Interviewer: The target is a DUF3219 family protein from Bacillaceae. Its sequence is MISVIELNDYKLNITNFKEGTADNGKKKISFDFKVRSGEYNGVTTLLYEMTFYVRIPEKEEAFNATIFNYSTSFTNLYEENAIGDFHLELIQVY

The starting design, a 63-residue minibinder, is QTYLIWNPNSVIVRFEKDPEDIIDLTYKTFQELLDSLSIFSEEIKKHILQHADLLQRLDEKNQ

Where do they meet?

Designer: The binder's first strand pairs with the target's backbone from Tyr70 to Phe74, while its second helix covers target side chains including Leu47, Met50, Tyr70 and Phe74. All structures, gains, losses and ties here are computational estimates, not measurements.

Interviewer: The first trial gives the binder Glu43→Leu + Lys61→Gln. Is that worth keeping?

Designer: Not especially; predicted binding barely changes, so both are dropped. Position 43 has no lasting target contact either way. Gln61 still touches target Met50 but loses lysine's hydrogen bond to target Thr51.

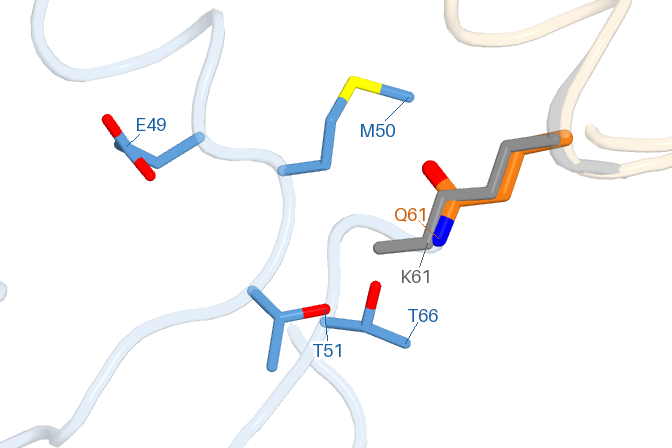
Lys61→Gln, old side chain gray and new orange, with target Met50, Thr51 and Thr66 in blue. Only one of the repeated predictions is pictured each time, with dashes for its possible hydrogen bonds; the text counts only contacts that most of the models share.

Interviewer: Does Tyr3→Phe + Trp6→Phe + His47→Gln strengthen binding?

Designer: No, predicted binding gets far weaker, and the binder cannot be placed reliably. Originally Tyr3 meets target Ser73, Trp6 meets target Phe68, and His47 hydrogen-bonds to target Thr72. No single mutation can be blamed.

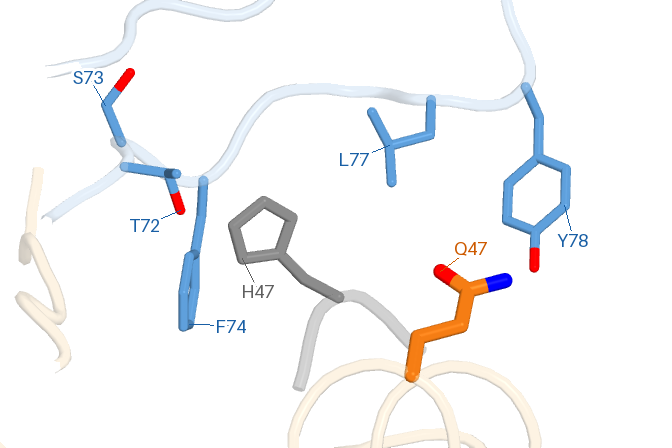
His47→Gln, laid onto the earlier pose, near target Thr72 and Phe74.

Interviewer: With Tyr3→Trp + Ile44→Asp + Lys61→Arg, should we expect improvement?

Designer: Yes, improvement is expected, and this becomes the best design so far. On the strand, the larger Trp3 reaches beyond target Ser73 to Thr72 and Asp85. On the helix, Asp44 keeps the contact with target Phe74, and Arg61 trades target Met50 and Thr51 for hydrogen bonds to Thr66 and the Ile67 backbone. Greater reach may help, though the mutations share the credit.

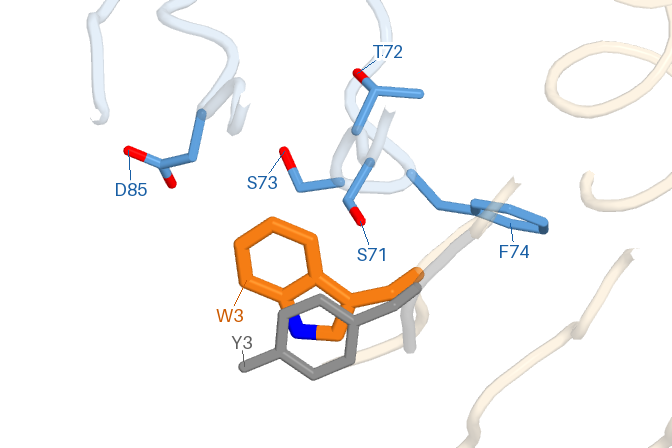
Tyr3→Trp beside target Thr72, Ser73 and Asp85.

Interviewer: Following Ser36→Asn, how does the binder compare with the best design so far?

Designer: It is predicted to bind comparably, so Ser36 stays. Neither side chain at this first-helix position steadily touches the target.

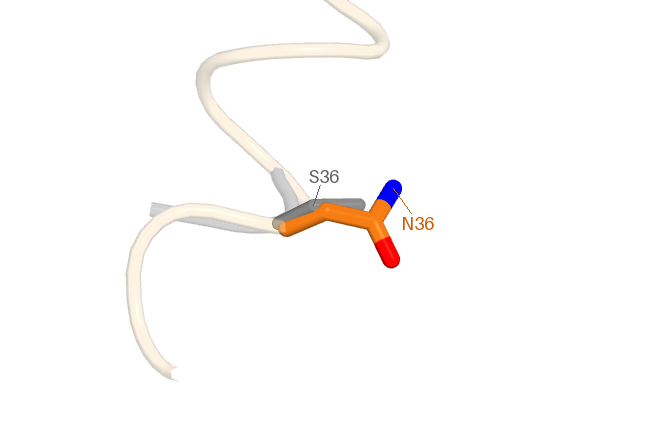
Ser36→Asn, with no target residue close enough to draw.

Interviewer: Would His51→Phe + Arg57→Met make binding weaker or stronger?

Designer: Weaker, by prediction. Phe51 touches more of the target, including Tyr40 and Thr44, but cannot make histidine's hydrogen bond to target Tyr70, which may matter. Met57, like arginine, rests on target Met50.

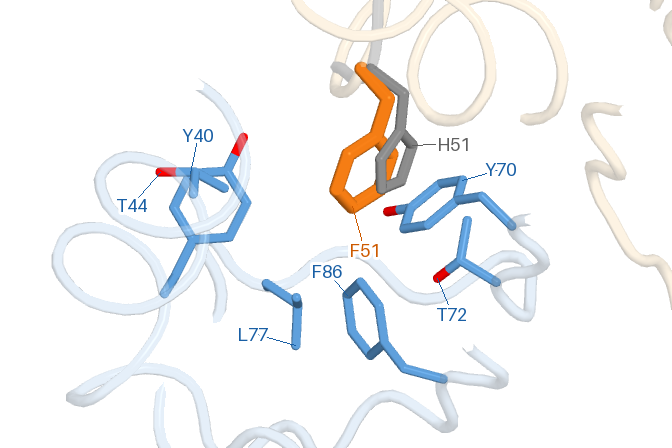
His51→Phe among target Tyr40, Thr44, Tyr70 and Phe86.

Interviewer: Would Leu54→Asp + Leu58→Phe be worth adopting?

Designer: No, predicted binding falls sharply, leaving no trustworthy pose. These helix leucines cover target Leu47, Tyr48, Met50, Ile67 and Tyr70. Burying a charge on that greasy patch is plausibly costly, and a rigid ring may not fit.

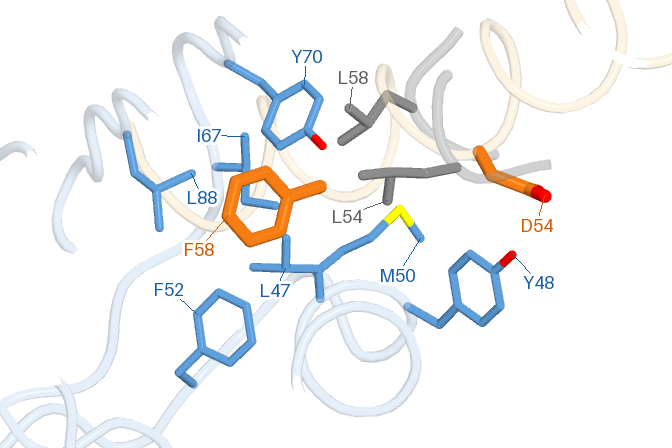
Leu54→Asp + Leu58→Phe, laid onto the earlier pose, near target Leu47, Met50, Ile67 and Tyr70.

Interviewer: Does Gln1→His + Trp3→Gln + Gln50→Ile tighten binding?

Designer: No, modelled binding weakens. His1 and Gln3 only graze the target strand, and Ile50 keeps target Tyr40 but loses Tyr78. Removing tryptophan's broad surface could be part of the cost.

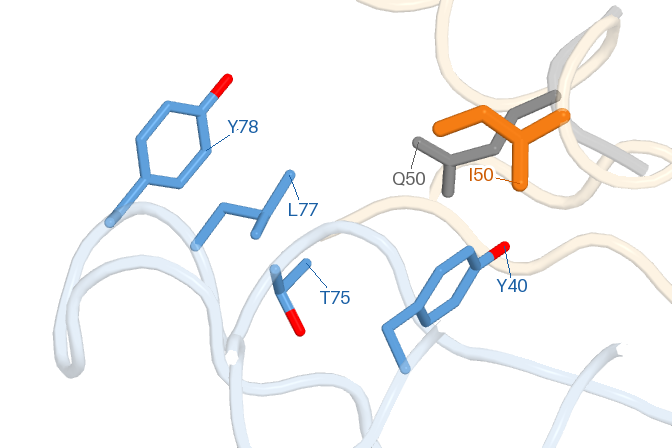
Gln50→Ile near target Tyr40 and Tyr78.

Interviewer: Should we expect Leu4→Phe + Arg57→Lys to improve the binder?

Designer: No, expect a decline. Phe4 keeps its backbone pairing with target Thr72 but loses leucine's packing against Phe74, and binder Trp6 loses a hydrogen bond to target Asn69. Lys57 gains one to the backbone of target Tyr48, apparently without compensating.

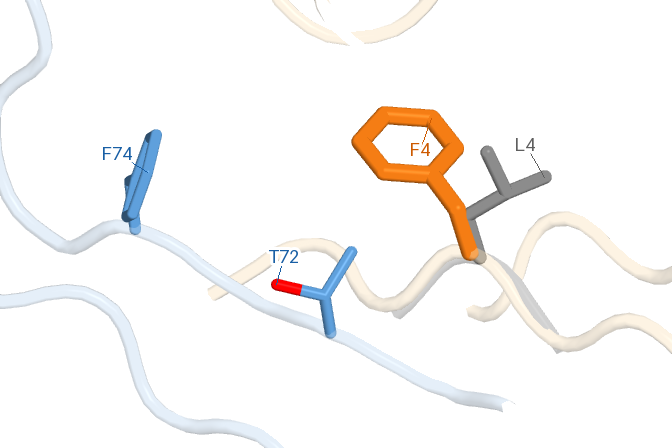
Leu4→Phe beside target Thr72 and Phe74.

Interviewer: How does the binder compare after Ile5→Leu + Leu58→Ile?

Designer: It is predicted to bind far worse, with no dependable placement to explain why. Ile5 only brushes the target strand, whereas Leu58 sits against target Met50 and Ile67. Both swaps merely move a branch, suggesting that shape matters.

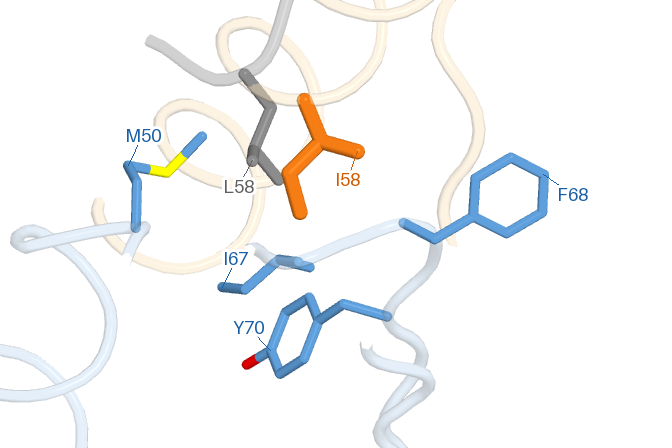
Leu58→Ile near target Met50, Ile67 and Tyr70.

Interviewer: Would the Tyr27→Phe + Leu55→Phe variant bind more weakly or more strongly?

Designer: More strongly, the prediction says, making it the best design so far. Position 27 has no steady target contact. Phe55 lies against target Tyr70 as leucine does, and may suit that aromatic neighbour better, though its effect is not isolated. Binder Gln1 gains a hydrogen bond to target Asp85, and binder His51 switches its bond from target Tyr70 to Tyr40.

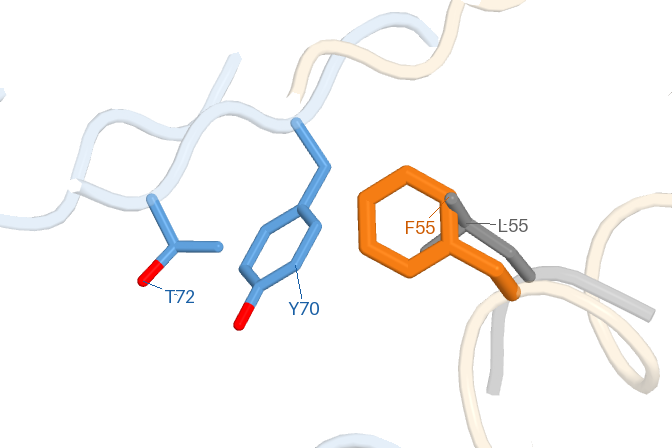
Leu55→Phe beside target Tyr70 and Thr72.

Interviewer: If Asp44→Gln + Gln50→Glu + Arg57→Glu were adopted, would it be worth keeping?

Designer: No, computed binding declines. Gln44 still meets target Phe74, but Glu50 loses hydrogen bonds to target Tyr40 and Thr75, and Glu57 loses touch with target Tyr48. Acids may suit this stretch of helix poorly.

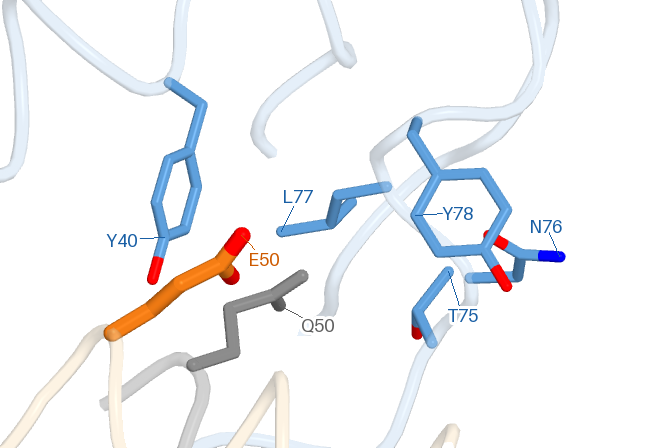
Gln50→Glu near target Tyr40, Thr75 and Tyr78.

Interviewer: Does Arg57→Met alone strengthen binding?

Designer: No, predicted binding stays about the same, and Arg57 remains. Both side chains lie against target Tyr48 and Met50, so the positive charge seems dispensable. That points to His51→Phe as the problem in the earlier pair, although the surrounding design has since changed.

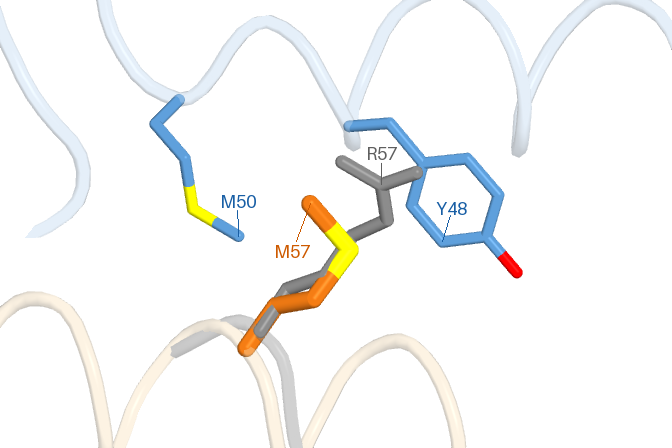
Arg57→Met beside target Tyr48 and Met50.

Interviewer: If we introduced His51→Lys, should we expect improvement?

Designer: Yes, better binding is expected, and this is now the best design so far. Lys51 gives up target Tyr40, keeps Thr72, and gains Phe74 and a hydrogen bond to the Ser73 backbone. Its long, flexible chain seems to bring a donor to the target strand, something histidine does not do here and phenylalanine cannot.

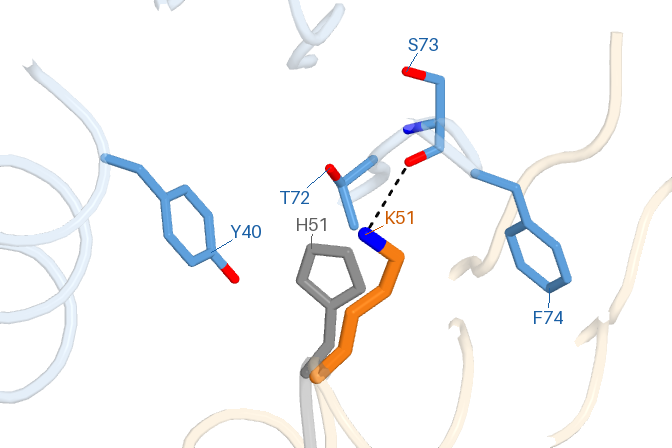
His51→Lys among target Tyr40, Thr72, Ser73 and Phe74.

Interviewer: Following Leu4→Phe alone, how does the binder compare?

Designer: It is predicted to bind far worse. Phe4 keeps the backbone pairing and touches target Phe74, but binder Lys51 loses target Ser73 and Phe74, and binder Phe55 loses target Thr72. The ring probably crowds the place where strand and helix converge.

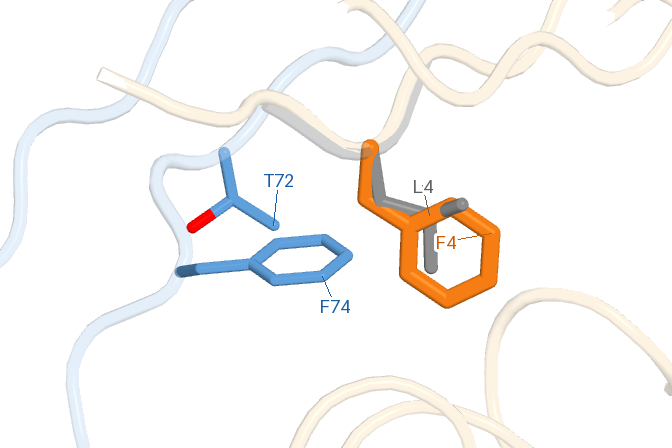
Leu4→Phe with target Thr72 and Phe74.

Interviewer: Would Gln1→Ser + Asp53→Asn + Leu54→Gln leave binding weaker or stronger?

Designer: Weaker, as modelled. The short Ser1 loses target Ser73 and Asp85, while Asn53 keeps target Tyr48. Gln54 retains leucine's contacts and adds a hydrogen bond to the backbone of target Leu47, yet may be too polar for that patch.

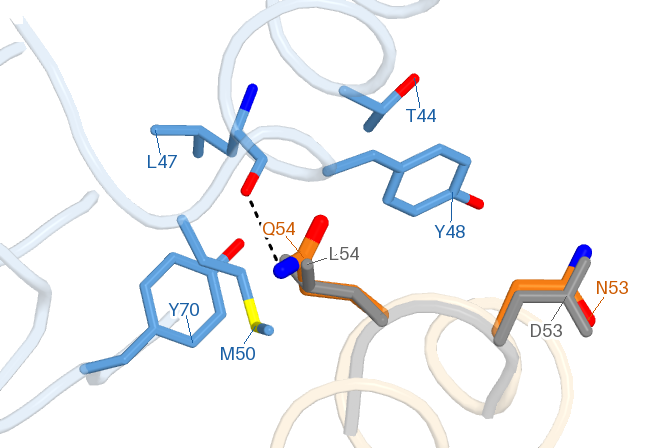
Asp53→Asn + Leu54→Gln near target Leu47, Tyr48 and Tyr70.

Interviewer: Would Pro8→Ala + Leu58→Ile be worth keeping?

Designer: No, predicted binding drops steeply. In the loop, Ala8 only skims target Phe68, where proline sits snugly. Ile58 keeps target Met50 but loses Ile67 and Tyr70, and binder Lys51 shifts its hydrogen bond from target Ser73 to Thr75. Looser packing at either site could be responsible.

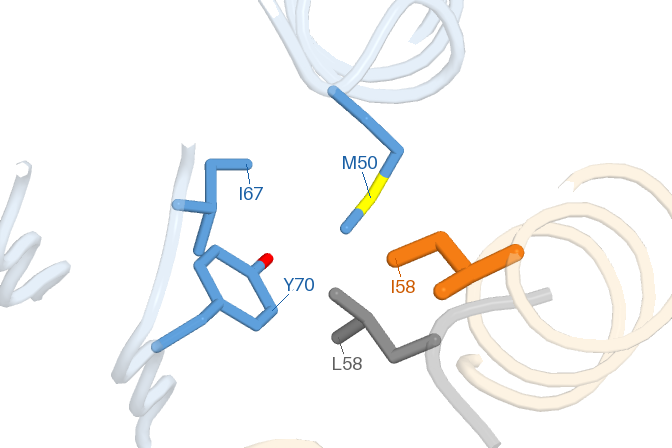
Leu58→Ile with target Met50, Ile67 and Tyr70.

Interviewer: Which design is best overall?

Designer: The one carrying Tyr3→Trp + Tyr27→Phe + Ile44→Asp + His51→Lys + Leu55→Phe + Lys61→Arg. It is predicted to bind far better than the start, with a confidently modelled interface. Its sequence is QTWLIWNPNSVIVRFEKDPEDIIDLTFKTFQELLDSLSIFSEEDKKHILQKADLFQRLDERNQ

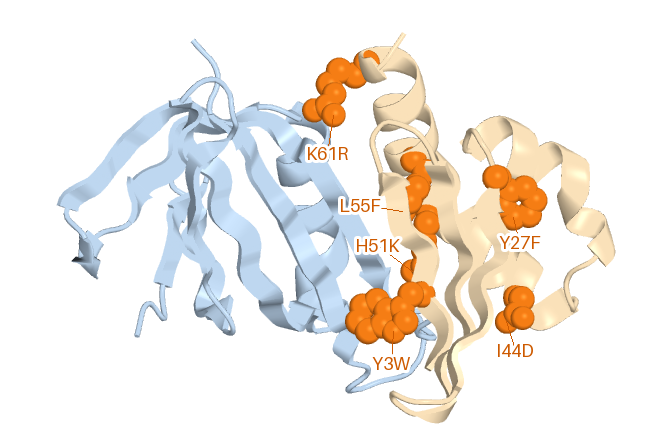
The final complex, target pale blue and binder pale orange, with side chains that differ from the start as orange spheres.

Interviewer: What does this target want from a binder?

Designer: The predictions favor a strand whose Thr2, Leu4 and Trp6 pair with the backbone of target Phe74, Thr72 and Tyr70. They prefer leucine to phenylalanine at binder position 4, and a long hydrogen-bond donor at 51 that reaches target Ser73. Those two preferences rest on single mutations.

Combined mutations suggest broad aromatics at binder positions 3 and 55, arginine at 61 by target Thr66, and leucines at 54 and 58 over the target's hydrophobic patch. Binder position 57 accepts arginine or methionine. With less certainty about individual blame, the predictions disfavor polar residues at binder position 54, isoleucine or phenylalanine at 58, and acids at 50 and 57.